Student: What is the target here, and which part of it does the binder meet?

Tutor: It is RsmD from an unclassified member of the Acetobacteraceae, an enzyme that methylates one guanine in 16S ribosomal RNA. The site combines a greasy patch (Leu85, Leu103, Phe104, Ala105) with charged residues: Lys86, Lys96, Arg102 and Lys115 are basic, Glu93 and Glu99 acidic. Trp118 lies at one edge.

Student: These are the two chains, each numbered sequentially from its first residue rather than by an antibody scheme.
Target sequence: MSLRISGGSFKNLHLNTPPGRETRPTSERARSAIFDMLRFASWGGETLFTGTVLDGFAGTGALGLEALSRGCASAYFFEKNAKALKALTMNIERCKMAEKVRLFASDILRPPIFKKSWGMPLPNLIFLDPPYGKNLIPKSLAALKKAGWLEHPDLLIVGETGEDEIFKNVLSADNLLEERRFGAAMVRFWHPNKS
Starting nanobody: QVQLVESGGGLVQPGRSLRLSCAASGYTDSFTLMAWYRQAPGKQRELVASIFDNGITIYADSVKGRFTISRDNGKNTVYLQMNSLKPEDTAVYYCNVELRRYWGQGTQVTVSS

Here is the predicted structure of the unmutated complex.
């Protein structure tokens, strides 16, 4: 099954996948639906796609590269797996967006302290699509907050979990914008810096 | 401002070796990814090898087993050991950090008898 960018300036560009990491057809439809919600939901809008995205569990980079294709100015990627990093680097090169990317070959649970000296803004859009069942979204958010990554006033976070995953005390219910089921996955949207 | 200074290029006979080095300076703490690219006349610039700060390396198929990339994080320096050089390795070699974000001016490598 080939993985491809579903919309934007490099729609239909095929992405390299590492062995054993396949994208299901429903994943591609889910990604397209997630981006439609980000653009058209009452809590979303075009301004989400004028800033900087962070893809916290990048894999092939599908989410972050989709965001770039749809207009985001720059992207941060976190990925620590050697095979995934090789695929991600190739995919960034094929999208001709490498100069707008900062890649961290590290665990998002131990991110670098955010630095303005990198010449890229704080992300206003964050994707967290970890392996299911390991409680990685709350841990990632705690680590990112400690390292200064969650400070953009209009930050929106998109988190994906399996439907059975325990999801405790990450953000208040007042910050949850929407929760949507896509097959066996639950996708949640938050505005952590609104009260 | 980030500055990249390459050295080590030159003219060599086939089968011989060269070692390229590139010192990066500026006020960036460390670079996640350092790389060597090359561009032969009339061709597009292509990746030769890259190395992440955690030690993971990527090589183009055409250089695997012959070239070795390494880095010294304390000196912000990346190296390319090029063994068993072939005429098709002739190109300008460019130092790069952060996925095409910062570039050196290039150093010529010519492999010819």
């Amino acid at each position: 099954m080939s993985l491809r960018i579903s919309g934007g300036s490099f729609k239909n560009l095929h992405l390299n996948t590492p062995p054993g990491r396949e994208t299901r057809p429903t994943s591609e439809r889910a990604r397209s639906a997630i981006f439609d919600m980000l653009r058209f939901a009452s809590w979303g809008g075009e301004t989400l796609f004028t800033g900087t995205v962070l893809d916290g569990f990048a894999g092939t980079g599908a989410l972050g590269l989709e965001a770039l294709s749809r207009g985001c100015a720059s992207a941060y990627f976190f990925e620590k797996n050697a095979k995934a990093l090789k695929a991600l680097t190739m995919n960034i090169e094929r999208c001709k967006m490498a100069e707008k990317v900062r890649l961290f070959a590290s665990d998002i649970l131990r991110p670098p302290i955010f630095k303005k000296s990198w010449g890229m803004p704080l992300p206003n859009l964050i994707f967290l699509d970890p392996p299911y069942g390991k409680n990685l979204i709350p841990k990632s958010l705690a680590a990112l907050k400690k390292a200064g990554w969650l400070e953009h006033p209009d930050l929106l976070i998109v988190g994906e979990t399996g439907e059975d995953e325990i999801f405790k005390n990450v953000l208040s219910a007042d910050n949850l914008l929407e929760e949507r089921r896509f097959g066996a996955a639950m996708v949640r949207f938050w505005h952590p810096n609104k009260s | 401002q980030v500055q990249l200074v390459e050295s080590g290029g030159g003219l060599v006979q086939p089968g011989r070796s060269l070692r390229l080095s590139c010192a990066a300076s500026g006020y960036t703490d460390s670079f996640t990814l350092m790389a060597w690219y090359r561009q032969a006349p009339g061709k597009q610039r292509e990746l030769v090898a890259s190395i992440f700060d955690n030690g993971i390396t990527i090589y183009a198929d055409s250089v695997k087993g012959r070239f070795t990339i390494s880095r010294d994080n304390g000196k912000n320096t990346v190296y390319l050991q090029m063994n068993s050089l072939k005429p098709e390795d002739t190109a300008v070699y460019y130092c790069n950090v952060e996925l095409r974000r910062y570039w050196g001016q290039g150093t010529q490598v010519t492999v010819s008898s």

Tutor: Keep in mind that each verdict on binding is read from a computed estimate of interface quality, and the structures are modelled too; nothing here is measured.

Student: The first candidate carries p.Tyr27Leu + p.Leu99Pro, in CDR1 and CDR3. How does it fare?

Tutor: It comes out ahead in the prediction and becomes the current lead. The binder's Leu99 packs against target Ile92 and Leu103; Pro99 rests on target Ala98 instead. Residue 27 has no steady contact before or after. Proline's stiffness may suit this loop, but the pair is tested together, so neither mutation earns sole credit.

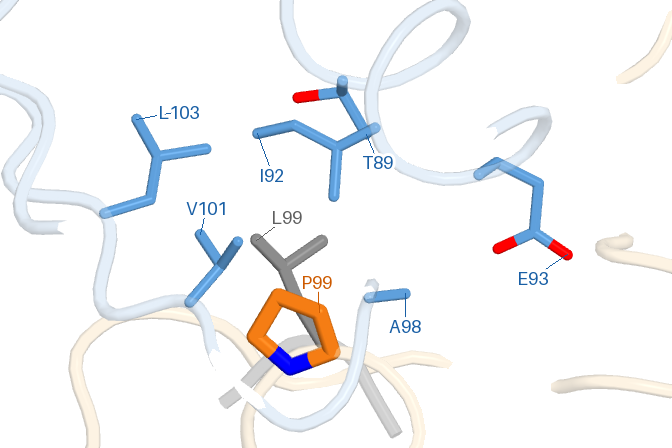
Close-up of p.Leu99Pro, old side chain gray and new one orange, with target residues including Ile92, Ala98 and Leu103 in blue. The close-ups each come from a single predicted structure, whose polar contacts are dashed; the text follows the consensus of the predictions, so the two can differ.

Student: Next, p.Asp29Asn + p.Ile58Thr, in CDR1 and CDR2?

Tutor: This candidate is expected to hurt badly, so the lead stays. Asp29 forms a salt bridge with target Lys115, and neutral Asn29 makes no steady contact. Ile58 packs on target Lys86 and Thr89; the smaller, more polar Thr58 keeps only Lys86. Lost charge pairing and lost greasy surface are both plausible reasons, and the pair cannot separate them.

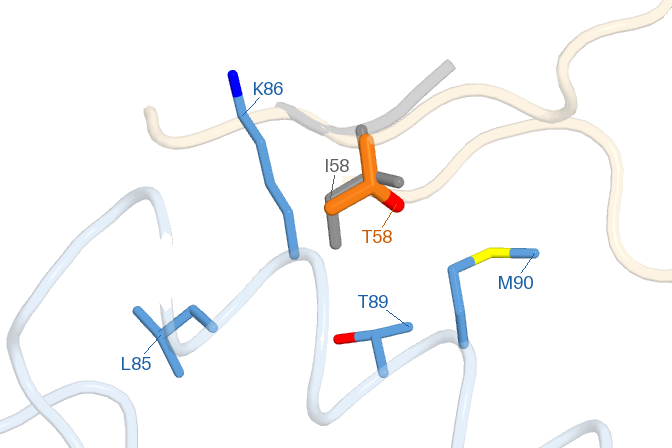
Close-up of p.Ile58Thr with target residues Leu85, Lys86, Thr89 and Met90.

Student: What about p.Asn54Gly in CDR2 with p.Arg100Glu in CDR3?

Tutor: Far behind in the prediction, and not carried forward. In the lead, the Asn54 side chain hydrogen-bonds to the backbone of target Ala105, while Arg100 pairs with target Glu93. Glycine has no side chain to make the first contact, and Glu100 would set an acid near another acid. That probably contributes, though the model settles on no reliable placement for this variant, so its new contacts can't be read.

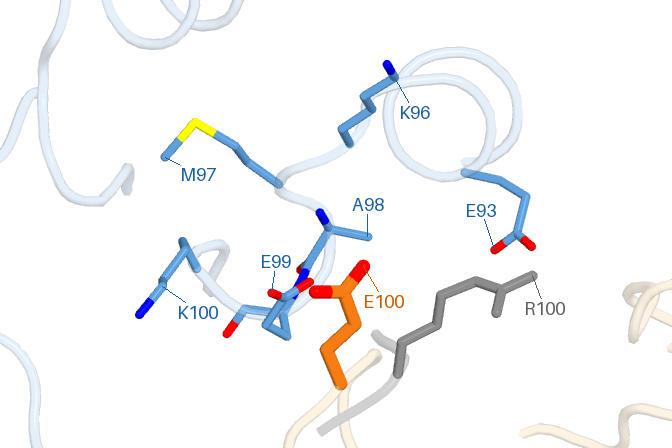
Close-up of p.Arg100Glu, the variant laid onto the earlier design's pose, near target Glu93, Ala98 and Glu99.

Student: And p.Phe52Tyr + p.Arg101Thr, in CDR2 and CDR3?

Tutor: The prediction puts it well behind the current lead, which remains. Tyr52 keeps Phe52's packing on target Leu85, Leu103 and Ala105, and even adds a hydrogen bond to target Thr89. Arg101 is different: its side chain hydrogen-bonds to the backbone of target Glu99 and Val101, whereas the shorter Thr101 only packs on Glu99. The loss of that reach is the likelier culprit, but the pairing leaves doubt.

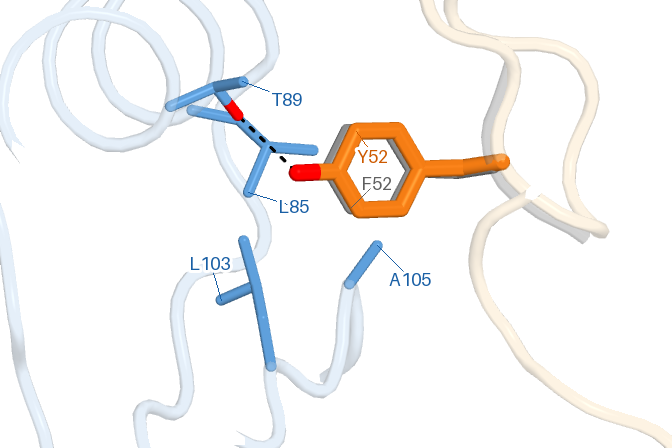
Close-up of p.Phe52Tyr with target residues Leu85, Thr89, Leu103 and Ala105.

Student: Then p.Ile56Leu + p.Ile58Leu, both in CDR2. Same size, same greasiness?

Tutor: Nearly, yet the candidate is expected to hurt, and the lead is kept. Leu56 still packs on target Ala82 and adds Leu85; Leu58 keeps Lys86 and Thr89 and adds Met90. The contacts do not explain the drop. They show only that more packing need not mean a better prediction.

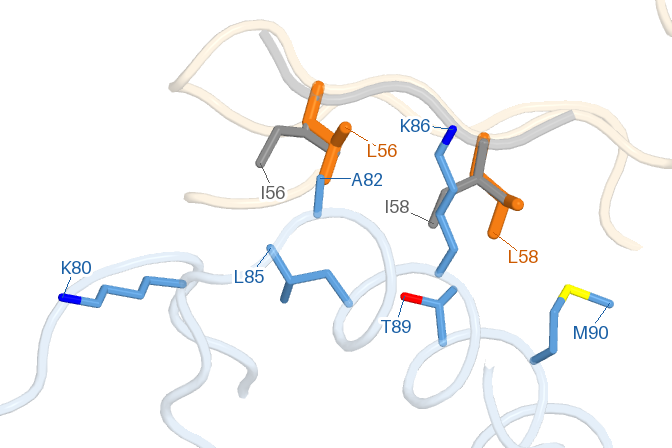
Close-up of p.Ile56Leu and p.Ile58Leu with target residues including Ala82, Leu85, Lys86 and Thr89.

Student: What happens with p.Thr32Ile in CDR1 plus p.Glu98Asp in CDR3?

Tutor: It comes out ahead and takes over as the current lead. Thr32 had only faint contact with target Leu103, Phe104 and Ala105, and Ile32 has no steady contact in this model. Asp98 stays against target Arg102, although the salt bridge made by Glu98 is not seen here. Nearby, the backbone of Pro99 gains a hydrogen bond to Arg102, and its ring packs on target Phe104. The shorter acid may let the loop sit closer, but the two mutations are not separated.

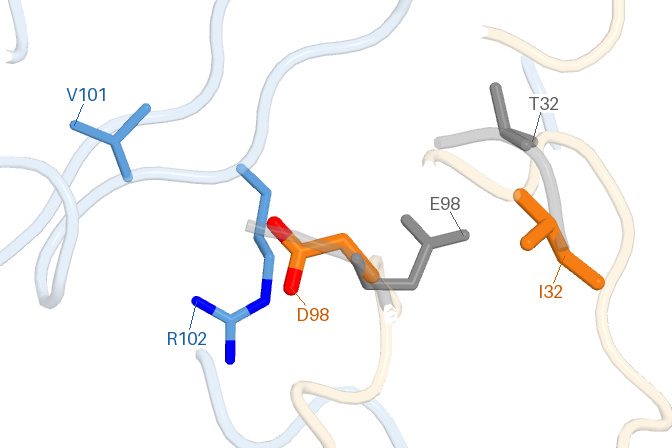
Close-up of p.Thr32Ile and p.Glu98Asp, the old binder laid onto the new pose, with target Val101 and Arg102.

Student: On that lead, p.Ile56Pro + p.Arg101Lys, in CDR2 and CDR3?

Tutor: Far behind; the lead stands. Arg101 now has a salt bridge with target Glu99 as well as side-chain hydrogen bonds to the backbone of target Ala98 and Val101. Lys101 keeps the positive charge but only grazes Glu99. Pro56 trades target Ala82 and Leu85 for Ala105, and the whole binder shifts. Charge alone seems not to replace arginine, though Pro56 may share the blame.

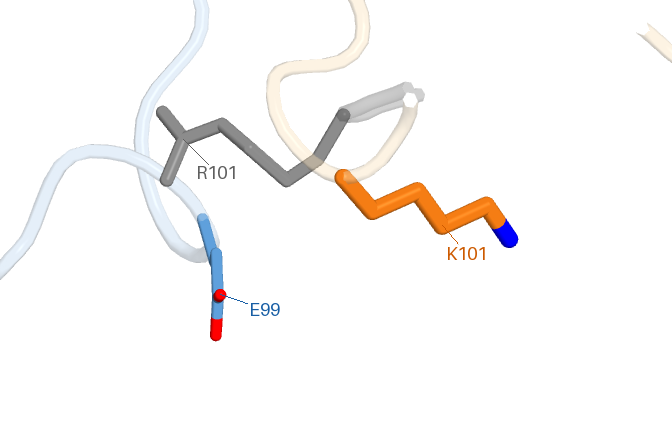
Close-up of p.Arg101Lys, the old binder laid onto the new pose, with target Glu99.

Student: Does p.Pro99Leu + p.Arg101Lys, both in CDR3, do any differently?

Tutor: No, this one is also expected to hurt badly, and it is dropped. Pro99 gives up its backbone hydrogen bond to target Arg102 and its packing on target Phe104 and Trp118; Leu99 turns to Ile92 and Glu93. Lys101 merely packs on Glu99, and the pose moves. With both residues changed, the damage can't be apportioned.

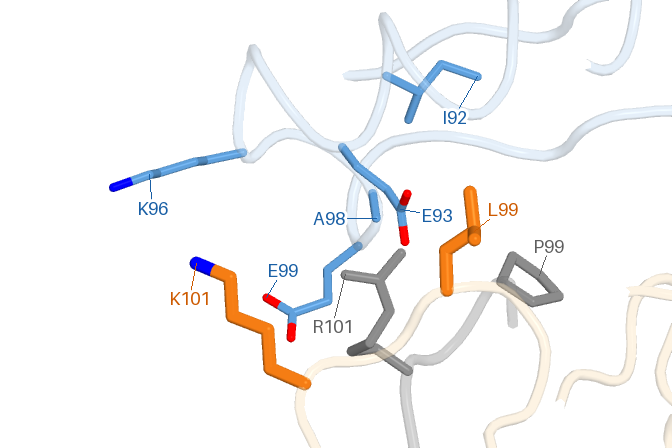
Close-up of p.Pro99Leu and p.Arg101Lys, the old binder laid onto the new pose, with target residues including Ile92, Glu93 and Glu99.

Student: Now p.Leu27Tyr + p.Leu33Arg, both in CDR1. The first restores the starting residue.

Tutor: The candidate comes out ahead in the prediction and is the new lead. Neither Tyr27 nor Arg33 touches the target steadily, and Leu33 had only brushed target Leu103. Elsewhere, the binder's Tyr37 packs on target Glu93 and Gln44 hydrogen-bonds to target Lys96, while Leu47 loses its backbone hydrogen bond to Glu93. Nothing at the mutated positions accounts for the gain.

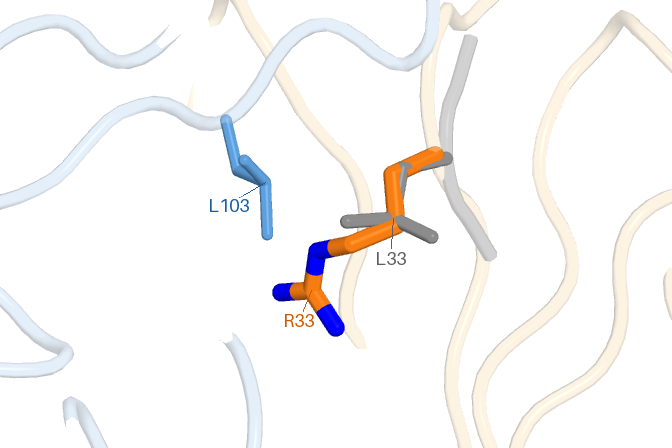
Close-up of p.Leu33Arg with target Leu103.

Student: How about p.Ile58Leu in CDR2 with p.Pro99Ser in CDR3?

Tutor: It falls far behind, leaving the lead in place. Leu58 keeps target Leu85 and Lys86 but loses Thr89. Ser99 barely meets target Arg102, where Pro99 had a backbone hydrogen bond plus packing on Phe104 and Trp118. A small polar side chain offers little to those two aromatic residues, a likely but unisolated cause.

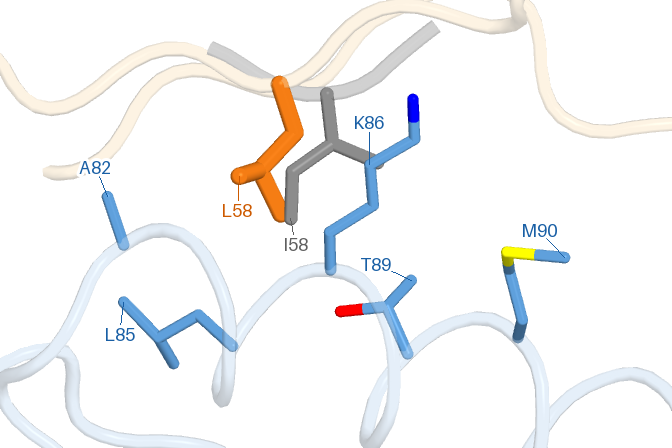
Close-up of p.Ile58Leu with target residues including Leu85, Lys86 and Thr89.

Student: And p.Ile32Leu + p.Pro99Thr, in CDR1 and CDR3?

Tutor: Expected to hurt badly, so it goes no further. Leu32 packs on target Phe104 just as Ile32 does in the lead. Thr99 gains a side-chain hydrogen bond to the backbone of target Val101 but loses Pro99's contacts with Arg102, Phe104 and Trp118. The binder's Arg101 also loses its salt bridge with Glu99. Suspicion falls on position 99, without proof.

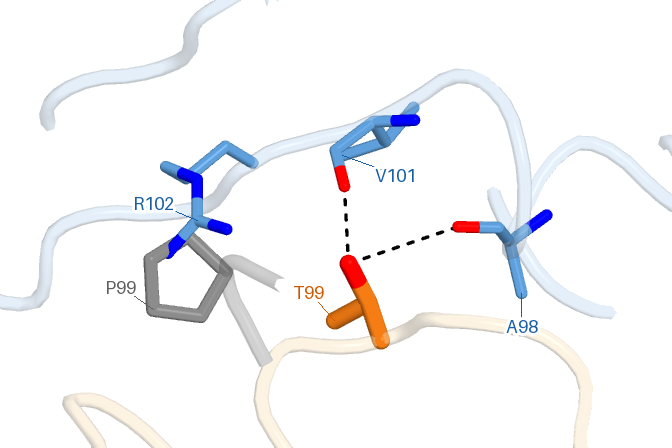
Close-up of p.Pro99Thr, the old binder laid onto the new pose, with target Ala98, Val101 and Arg102.

Student: What does p.Asp98Glu + p.Pro99Tyr do in CDR3?

Tutor: It lands far behind the lead. Glu98 keeps both the packing and the salt bridge that Asp98 now makes with target Arg102. Tyr99 gathers plenty of contacts, including hydrogen bonds to target Glu93, yet the binder shifts and Gln44 loses Lys96. A bulky ring may force that move; new contacts do not make up for it in the prediction.

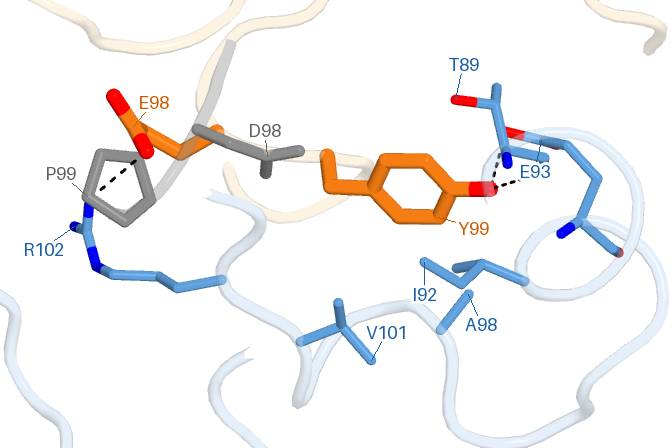
Close-up of p.Asp98Glu and p.Pro99Tyr, the old binder laid onto the new pose, with target residues including Glu93, Ala98 and Arg102.

Student: Then p.Pro99Lys + p.Arg101Lys, again in CDR3?

Tutor: A large step backward is predicted, and the lead is unchanged. Lys99 sits near target Arg102, like charge beside like charge, and Lys101 has no steady contact in place of Arg101's salt bridge and hydrogen bond. The pose shifts as well. Repulsion at 99 is a reasonable inference for part of the loss.

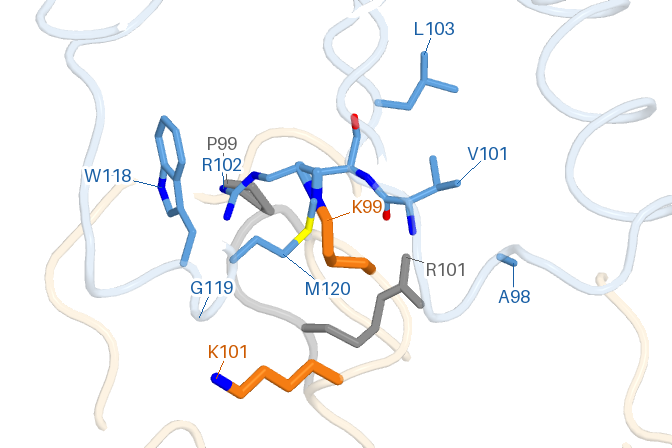
Close-up of p.Pro99Lys and p.Arg101Lys, the old binder laid onto the new pose, with target residues including Arg102, Trp118 and Met120.

Student: Next, p.Phe52Ile + p.Arg100Glu, in CDR2 and CDR3?

Tutor: Far behind again in the prediction, with no trustworthy placement to inspect. What is at stake is clear from the lead: Phe52 packs on target Leu85, Leu103 and Ala105, and Arg100 packs on Trp118 and hydrogen-bonds to the backbone of Ser117. Isoleucine lacks Phe52's broad aromatic ring, which may matter, but Glu100 changes at the same time.

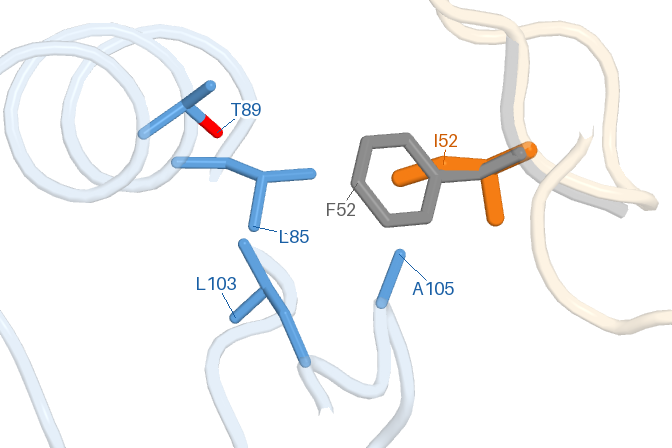
Close-up of p.Phe52Ile, the variant laid onto the earlier design's pose, with target Leu85, Thr89, Leu103 and Ala105.

Student: And p.Ile32Lys in CDR1 with p.Arg101Phe in CDR3?

Tutor: This is expected to hurt badly, and the lead survives. Once more the variant's position is too uncertain to read. Lys32 would replace a greasy contact with target Phe104 by a charge, and Phe101 cannot form Arg101's salt bridge with Glu99. Either could contribute.

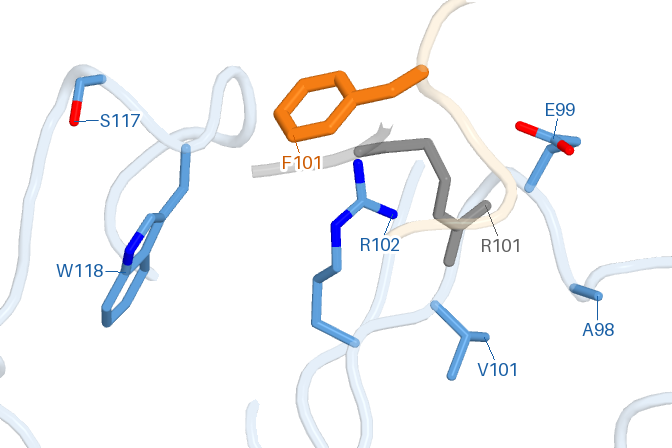
Close-up of p.Arg101Phe, the variant laid onto the earlier design's pose, with target residues including Glu99, Val101 and Arg102.

Student: Does p.Tyr59Glu + p.Arg100Ile, in CDR2 and CDR3, move the prediction?

Tutor: Hardly at all: it comes out level, and the current lead is retained. Residue 59 barely reaches target Lys86 in either form. Ile100 loses the hydrogen bond to Ser117's backbone but packs on both Ser117 and Trp118. Greasy contact may compensate for the lost polar one, so arginine does not look essential at 100.

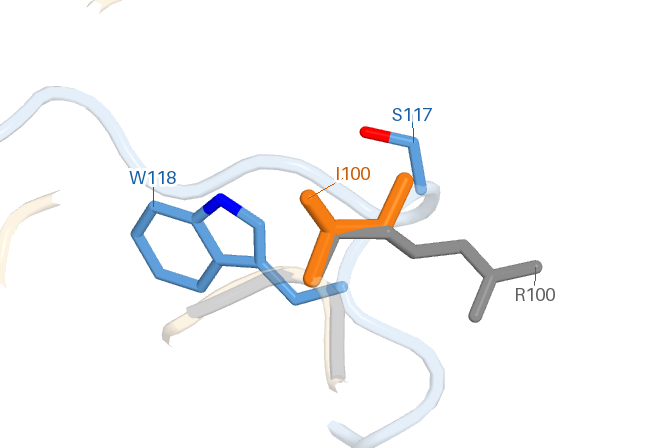
Close-up of p.Arg100Ile with target Ser117 and Trp118.

Student: Last, p.Pro99Phe + p.Arg100Asn, both in CDR3?

Tutor: It comes out far behind, so the lead stays as it was. Phe99 packs on target Ile92, Ala98, Val101 and Leu103, and Asn100 moves to Ala98 and Glu99, away from Trp118. The pose shifts, and the binder's Arg101 loses its salt bridge and backbone-directed hydrogen bond. The larger side chain at 99 may displace the loop, though Asn100 could contribute.

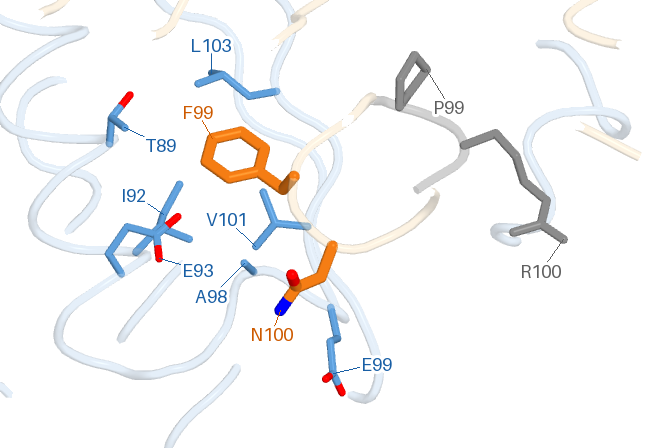
Close-up of p.Pro99Phe and p.Arg100Asn, the old binder laid onto the new pose, with target residues including Ile92, Ala98 and Glu99.

Student: So which design finishes best?

Tutor: The one holding p.Thr32Ile, p.Leu33Arg, p.Glu98Asp and p.Leu99Pro relative to the start, with Tyr27 restored. It is predicted to be far better than the starting design.
Final design: QVQLVESGGGLVQPGRSLRLSCAASGYTDSFIRMAWYRQAPGKQRELVASIFDNGITIYADSVKGRFTISRDNGKNTVYLQMNSLKPEDTAVYYCNVDPRRYWGQGTQVTVSS

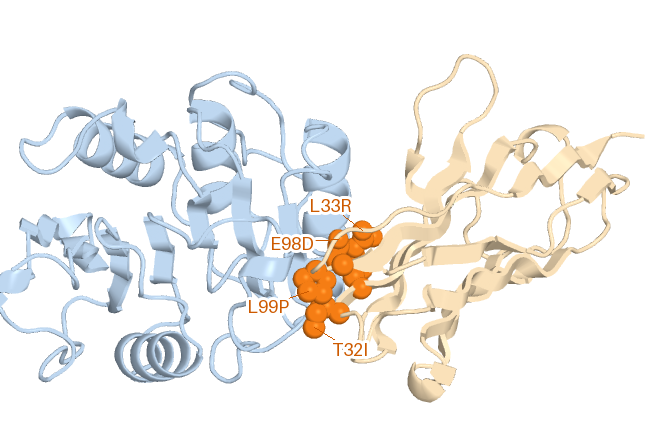
The whole final complex, target pale blue and binder pale orange, with the side chains that differ from the start as orange spheres.

Student: What does this target want from a binder, then?

Tutor: The predictions favor a CDR3 with proline at 99, beside target Arg102, Phe104 and Trp118. Leucine, serine, threonine, tyrosine, lysine and phenylalanine all fall far behind there, though always with a second mutation. They also favor arginine at 101, which reaches Glu99 and the backbone of Val101; lysine, threonine and phenylalanine do not hold up, with the same caveat. At 98, an acid suits Arg102, and aspartate arrives with a gain. Position 100 is looser: isoleucine passes alongside p.Tyr59Glu, but avoid glutamate.

In CDR2, keep aromatic Phe52 over Leu85, Leu103 and Ala105, Asn54 for Ala105's backbone, and isoleucine at 56 and 58 against the helix carrying Ala82, Leu85, Lys86 and Thr89. Even leucine at both is predicted to be worse. In CDR1, keep Asp29 for Lys115 and a greasy residue at 32 near Phe104. Arg33 comes with a gain its contacts do not explain.

Above all, don't judge by contact count: several candidates gain contacts and still come out behind.